Editing a nanobody against a rhodanese-like protein

The starting design is a 126-residue nanobody whose three binding loops, CDR1 to CDR3, rest against strands and a neighbouring helix of a rhodanese-like domain-containing protein from Flavobacteriaceae. All structures and binding effects here are model predictions, and experiments might show something different.

Target: MSFLSSLFGINTKKNKAITSLNANQFKTAIATKNVQLLDVRTVSEFKSGHIKGAKNIDSFSSAFNSEIEKLDKQKAVYVYCKSGVRSKQSAKKLAAVGFTEIYNLKHGLLSYK

Starting nanobody: QVQLVESGGGPVEAGGSLRLSCAASGRTSDILKMAWFRQAPGKEREFLSVLNLINGPISIADSVKGRFTMSRDPAKITVYLQMNGLKPEDTAVYYCAARQLGIDGPDYLPSVYGDWGQGTQVTVSS

Computed backbone of the complex, before any changes:
């Protein structure tokens, strides 16, 4: 299966599974217990600082697809990166594999205080 | 707390139309979605429609697709349910519900909605 095949599996109309949240909305949403919080930046970026409780799954890693398959598709998943670009693309991949509640941090860590 | 007030119910003849409104007030900044449900006598609440207030997608239950549509007032936290081609089996109390950020679960389950209106009665006569 190719990366392009995963992208074309995502509904190109308004993807009902994906909501892009601003920083305050994202903070509110992840304040609850046991959230699936993904940092899709590189390992180096993650090690230099990340949101507490985040799991690192590099969006450019060849293992990305296999790693997201280990997550619980019955639960919401919250994704972020530095600027929001990588995480928005990662959200589409998550939708393609069956996640129905996906929350992207709009503008990434650059907007997150 | 969020307070939800439904209006627009009442008696209507079969084949007729009604437009329900739901106005939200209170702590509305954390509302993710607003939904319509109905409950006929002796039955469980039935999901009808949901609107995501943040990115705008609407979902509607297959049982009412083509007859019911949901919309919102862009200037305020008010959602509408336009009901056309009403049938006696549409007789029910219609409820508005709000889902807050951070609550997990599918939209059709009443349990993911933390705030509910008092309901408005719709009675369709033959």

Numbering runs sequentially along each chain, with no antibody scheme. In CDR1, Leu32 leans on target Tyr103 and Lys33 forms a salt bridge with target Glu101. CDR2 lies along target Lys16, Ile18 and Thr19. In CDR3, Leu101 meets target Leu21 and Gln25, while Arg99 and Asp107 both sit near target Glu101. Each candidate edits the parent, the best nanobody so far.

1. Problem: Asn55 in CDR2 hydrogen-bonds to the backbone of target Ile18, and Gly102 in CDR3 grazes target Ala29, Thr32 and Tyr78. Does Asn55→Lys/Gly102→Ser reduce affinity? Solution: Yes, predicted affinity drops sharply, and the model cannot place the binder reliably. Lysine may be too long for asparagine's backbone bond, though serine could also crowd its site.

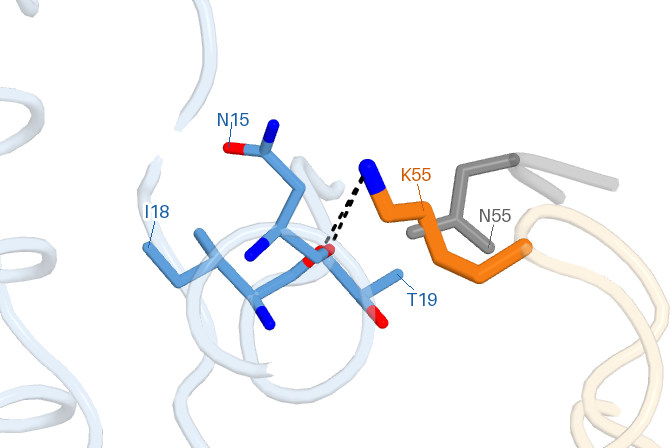
Asn55→Lys near target Asn15, Ile18 and Thr19, with the old side chain gray, the new one orange and target residues blue. These views use one predicted model apiece and draw its polar contacts as dashes; the text goes by what most predictions agree on, which may be fewer bonds.

2. Problem: Asp30 in CDR1 brushes target Thr28, and Arg99 pairs with target Glu101. Does Asp30→Glu/Arg99→Gly lose or gain affinity? Solution: It is predicted to lose heavily, with no dependable pose. Glycine removes a positive charge and may loosen CDR3, but the edits cannot be separated.

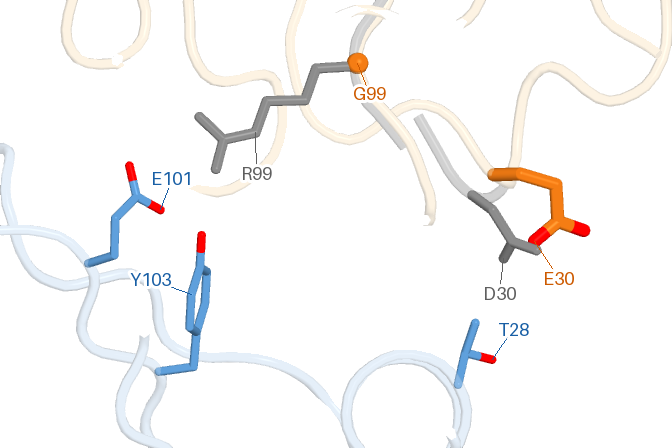
Asp30→Glu/Arg99→Gly laid onto the parent's pose, near target Thr28, Glu101 and Tyr103.

3. Problem: Arg99 sits early in CDR3, salt-bridged to target Glu101. How does Arg99→Lys compare with the parent? Solution: It outperforms it in predicted affinity and becomes the parent. Lys99 holds no lasting target contact, so that bridge appears dispensable. Perhaps the slimmer side chain lets the loops settle while keeping a positive charge nearby.

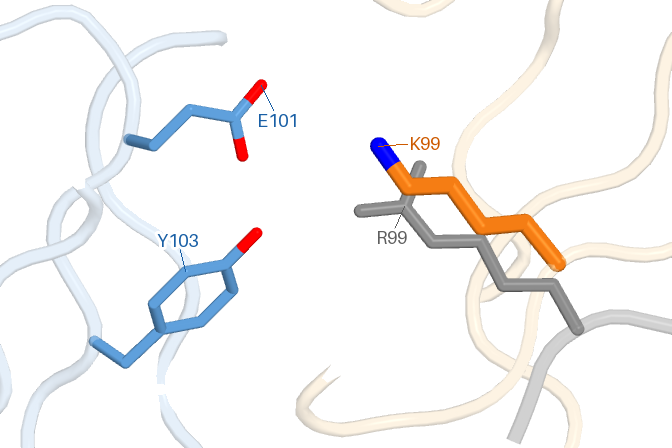
Arg99→Lys near target Glu101 and Tyr103.

4. Problem: Lys33 bridges to target Glu101, while Ile58 in CDR2 and Gln100 in CDR3 make no consistent contact. Does Lys33→Phe/Ile58→Thr/Gln100→Glu reduce affinity? Solution: Yes, computed affinity falls steeply and the pose is uncertain. Removing a positive charge and adding a negative one probably suits this acidic spot poorly.

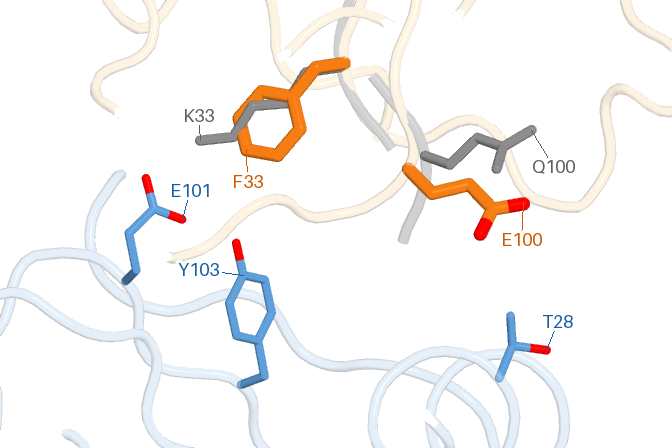
Lys33→Phe and Gln100→Glu laid onto the parent's pose, near target Thr28, Glu101 and Tyr103.

5. Problem: In CDR2, Ile54 rests on target Thr19, Gly56 skims target Lys16, and Pro57's backbone hydrogen-bonds to that lysine. Is affinity lost or gained with Ile54→Gln/Gly56→Tyr/Pro57→Asp? Solution: Much is predicted to be lost, and no reliable pose emerges. Losing a nonpolar contact and a flexible glycine together may distort the loop.

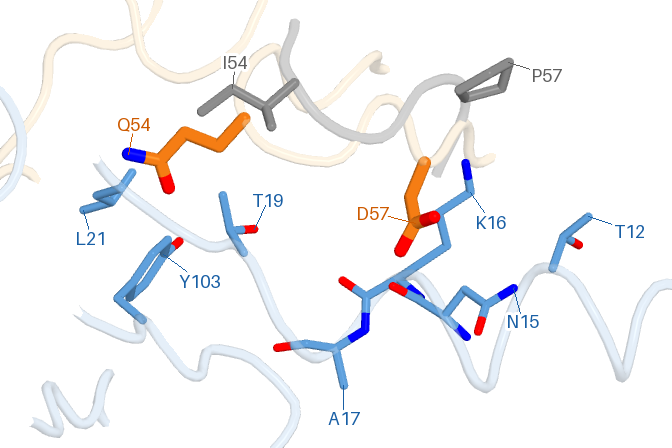
Ile54→Gln and Pro57→Asp laid onto the parent's pose, near target Lys16, Thr19 and Leu21.

6. Problem: Gly56 lightly meets target Lys16, and Gly102's backbone now hydrogen-bonds to target Thr32. How does Gly56→Ala/Gly102→His measure up? Solution: It falls far short in predicted affinity. Ala56 loses touch with the target, and His102 presses against Thr32 without the hydrogen bond. Either position may need glycine's small size or backbone freedom.

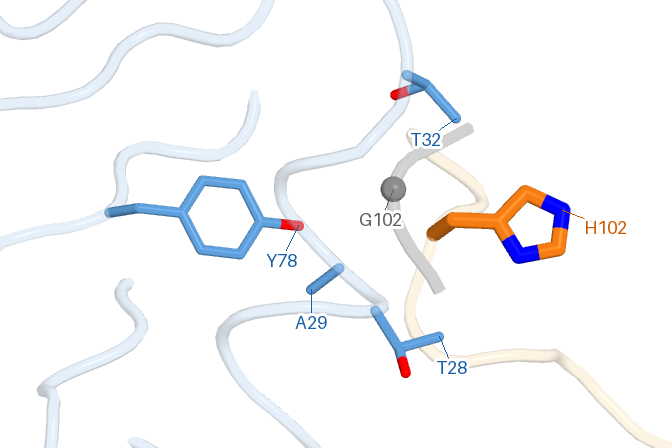
Gly102→His near target Thr28, Ala29, Thr32 and Tyr78.

7. Problem: Asn52 in CDR2 hydrogen-bonds to target Thr19, Pro57 bonds to target Lys16, and Asp107 lies near the like-charged target Glu101. Does Asn52→Lys/Pro57→Val/Asp107→Ala reduce affinity? Solution: Yes, modelled affinity drops greatly, leaving no trustworthy pose. Any relief of charge repulsion may be outweighed by disturbing CDR2.

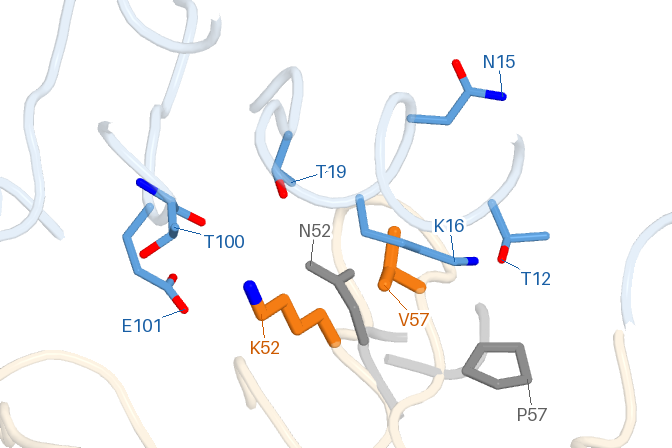
Asn52→Lys and Pro57→Val laid onto the parent's pose, near target Lys16, Thr19 and Glu101.

8. Problem: Asp30 and Gly56 graze target Thr28 and Lys16 respectively, and Lys33 pairs with target Glu101. Does Asp30→Glu/Lys33→Arg/Gly56→Tyr lose or gain affinity? Solution: The prediction is a large loss. The binder shifts: Glu30 leans on Thr28, and Arg33 and Lys99 both bridge to Glu101, but Tyr56 finds no stable partner and Asn55 loses a hydrogen bond to target Thr19. An extra salt bridge apparently cannot offset the displacement.

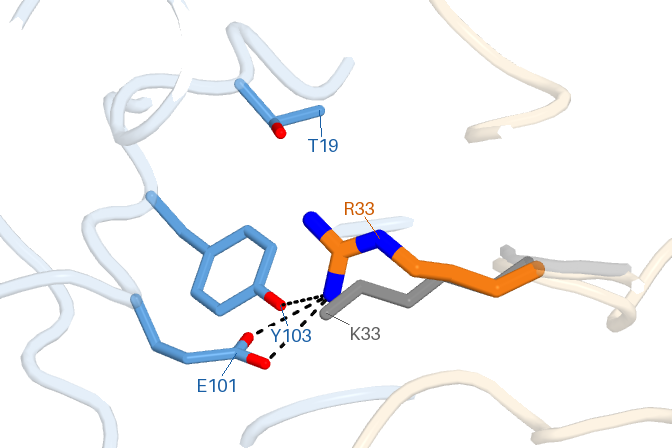
Lys33→Arg near target Thr19, Glu101 and Tyr103.

9. Problem: Asp30 only just reaches target Thr28. How does Asp30→Leu compare with the parent? Solution: It falls short in predicted affinity. Leu30 makes fuller contact with Thr28, so contacts do not explain the loss. This edge position may prefer a short, polar side chain.

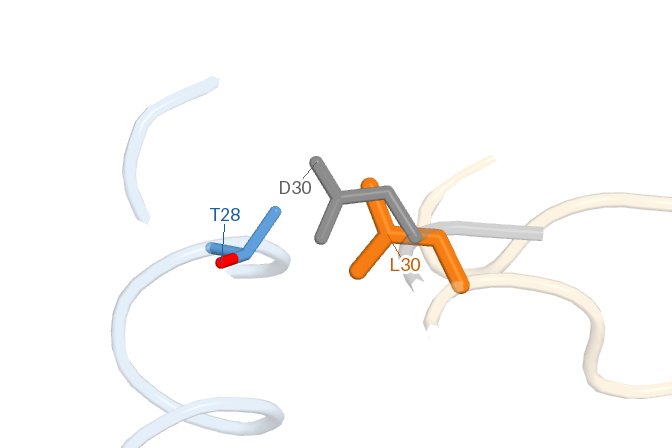
Asp30→Leu beside target Thr28.

10. Problem: Asn55 hydrogen-bonds to target Lys16, Ile18 and Thr19, Gly56 skims target Lys16, and Gly102 bonds to target Thr32. Does Asn55→Thr/Gly56→Trp/Gly102→Trp reduce affinity? Solution: Yes, expected affinity plunges and the model settles on no clear pose. Two tryptophans probably cannot fit where glycines sat.

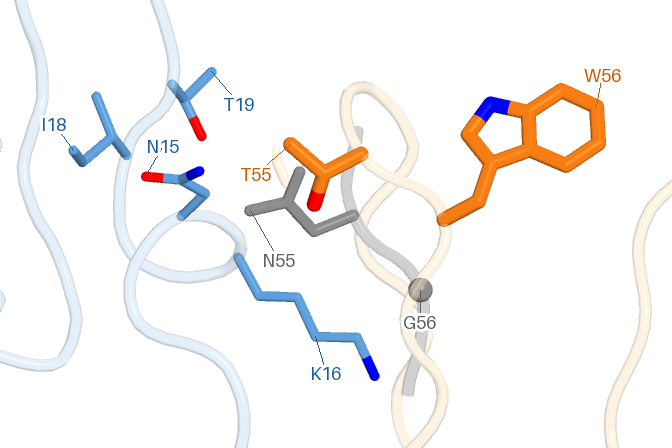
Asn55→Thr and Gly56→Trp near target Lys16, Ile18 and Thr19.

11. Problem: Asp30 brushes target Thr28, Leu101 nestles among target Leu21, Gln25, Thr28 and Ala29, and Gly102 bonds to target Thr32. Is Asp30→Tyr/Leu101→Ile/Gly102→Val a loss or a gain? Solution: It is a large loss of predicted affinity, with an unreliable pose. Isoleucine and valine branch near the backbone and may fit poorly against the helix, though tyrosine could contribute.

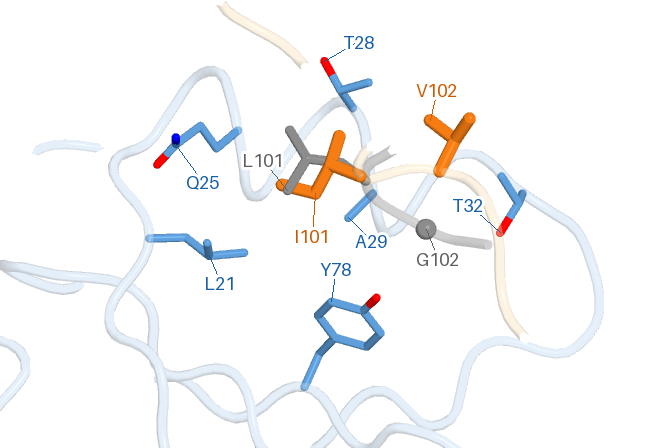
Leu101→Ile and Gly102→Val near target Leu21, Gln25, Thr28, Ala29 and Thr32.

12. Problem: Asp30 grazes target Thr28, and Lys33 bridges to target Glu101. How does Asp30→Leu/Lys33→Leu fare? Solution: Its predicted affinity is far below the parent's, and its placement is uncertain. Asp30→Leu alone cost less, which suggests that removing Lys33's charge adds real harm.

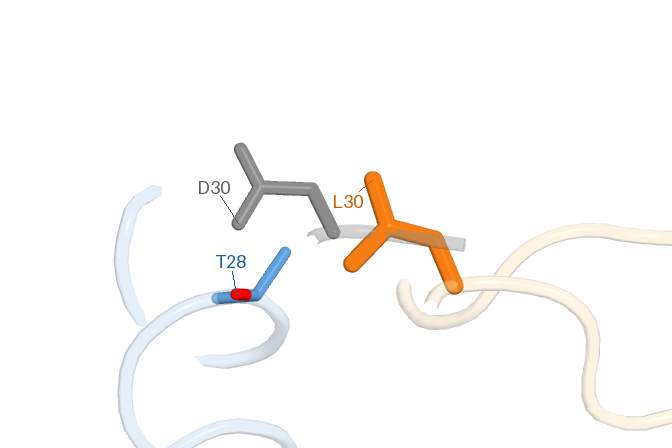
Asp30→Leu beside target Thr28.

13. Problem: Asp30 brushes target Thr28, while Asp104 in CDR3 lies against target Lys75 and hydrogen-bonds to the backbone of target Ala76. Does Asp30→Ile/Asp104→Tyr reduce affinity? Solution: Yes, computed affinity falls sharply, with no convincing pose. A bulky ring is unlikely to reproduce aspartate's short backbone bond, though both edits may matter.

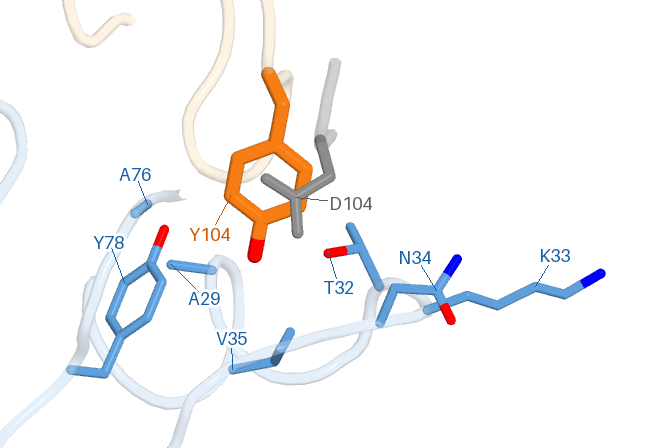
Asp104→Tyr near target Thr32, Ala76 and Tyr78.

14. Problem: Asn55 bonds to target Lys16, Ile18 and Thr19, Pro57 bonds to Lys16, and Ile58 has no regular partner. Does Asn55→Ser/Pro57→Ala/Ile58→Thr lose or gain affinity? Solution: It gains predicted affinity and becomes the parent. Ser55 only skims Ile18 and Thr19, but Ala57 rests on Lys16 and Thr58's backbone hydrogen-bonds to it. Removing proline's rigid ring may let CDR2 settle, although no edit is isolated.

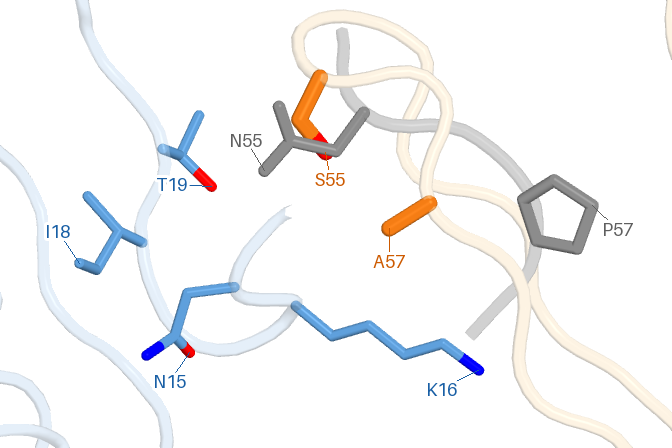
Asn55→Ser and Pro57→Ala near target Lys16, Ile18 and Thr19.

15. Problem: Ser59 in CDR2 makes no lasting contact, while Asp104 engages target Lys75 and Ala76. How does Ser59→Arg/Asp104→Gly compare? Solution: It falls short in modelled affinity. Arg59 finds no partner, and Gly104 merely grazes target Glu101. That glutamate gains a salt bridge from Lys99 and a backbone bond from Gly105, but loses Lys33. Asp104 may have been holding CDR3 in place.

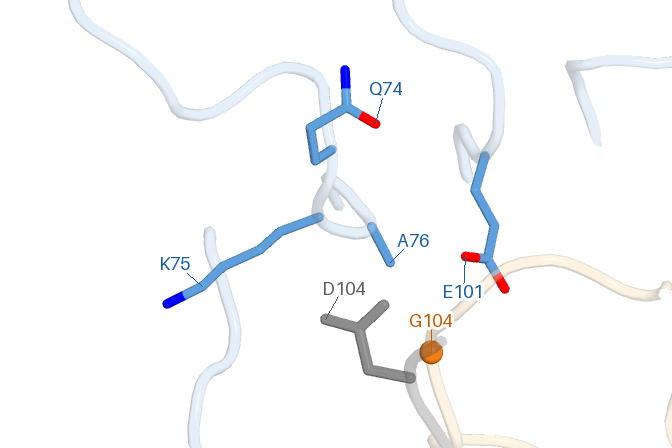
Asp104→Gly near target Lys75, Ala76 and Glu101.

16. Problem: Ile54 rests on target Thr19, while Ala57 and Thr58 engage target Lys16. Does Ile54→Tyr/Ala57→Tyr/Thr58→Leu reduce affinity? Solution: Yes, predicted affinity drops steeply and the pose becomes doubtful. Two aromatic rings may overcrowd this closely fitted loop.

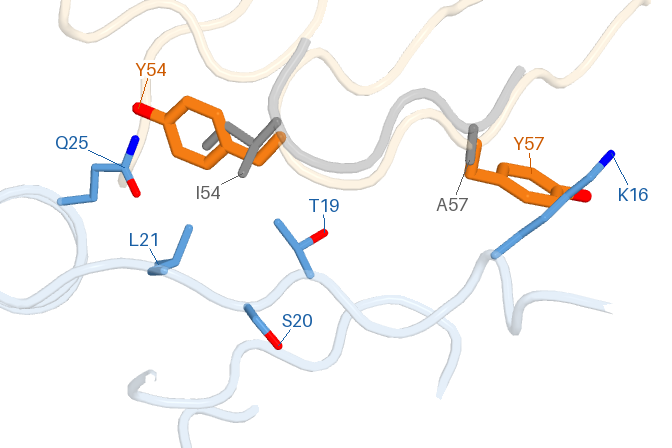
Ile54→Tyr and Ala57→Tyr laid onto the parent's pose, near target Lys16, Thr19 and Leu21.

17. Problem: Ser55 lightly touches target Ile18 and Thr19, and Thr58's backbone bonds to target Lys16. Is affinity lost or gained with Ser55→Asn/Thr58→His? Solution: It is gained in the prediction, making this the parent. Asn55 hydrogen-bonds to Thr19 and the backbones of Lys16 and Ile18. His58 has no persistent contact, while Asp104 settles against target Ala76. The restored amide, able to both donate and accept hydrogen bonds, is a plausible but unproven cause.

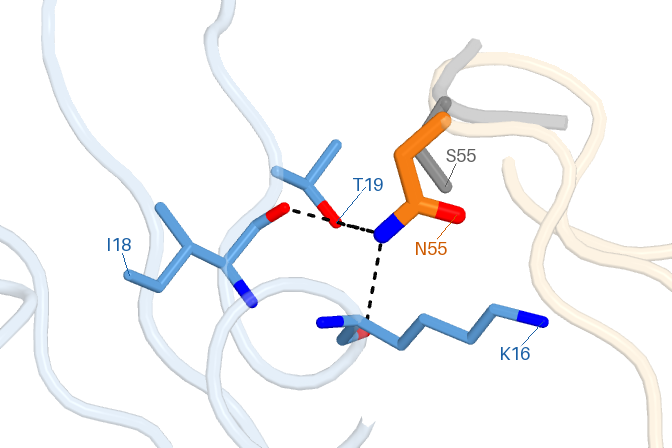
Ser55→Asn near target Lys16, Ile18 and Thr19.

18. Problem: Leu32 leans on target Tyr103. How does Leu32→Ile compare with the parent? Solution: It falls short in predicted affinity. Ile32 still meets Tyr103, but Asp104 no longer nestles against target Ala76. The altered branching may nudge the binder enough to loosen that other contact.

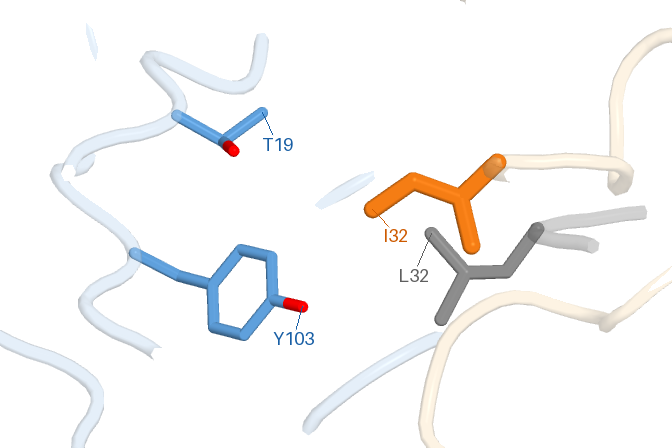
Leu32→Ile near target Thr19 and Tyr103.

The best design is candidate 17, which carries Pro57→Ala/Ile58→His/Arg99→Lys relative to the start. Its predicted binding is far better than the starting design's, and its interface is modelled with confidence.

Final nanobody: QVQLVESGGGPVEAGGSLRLSCAASGRTSDILKMAWFRQAPGKEREFLSVLNLINGAHSIADSVKGRFTMSRDPAKITVYLQMNGLKPEDTAVYYCAAKQLGIDGPDYLPSVYGDWGQGTQVTVSS

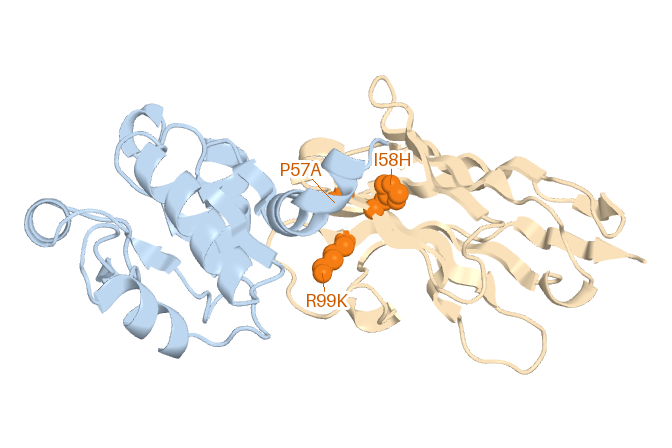
The final complex, with the target pale blue, the binder pale orange and side chains that differ from the start as orange spheres.

Against this target, the predictions favor a compact, hydrogen-bonding CDR2: Asn52 and Asn55 along target Lys16, Ile18 and Thr19, nonpolar Ile54 on Thr19, and a small Ala57 against Lys16. They favor leucine at binder position 32 against target Tyr103, and a positive Lys33 facing target Glu101. In CDR3, the preferred design has lysine rather than arginine at 99, Leu101 against the target helix, and a short, acidic Asp104 at target Lys75 and Ala76.

The predictions discourage hydrophobic replacements for Asp30, aromatic bulk at binder positions 54, 56 and 57, and loss of Lys33's charge. Every candidate that replaces Gly56 or Gly102 fares far worse, always alongside other edits, so the safer choice is to leave both glycines alone.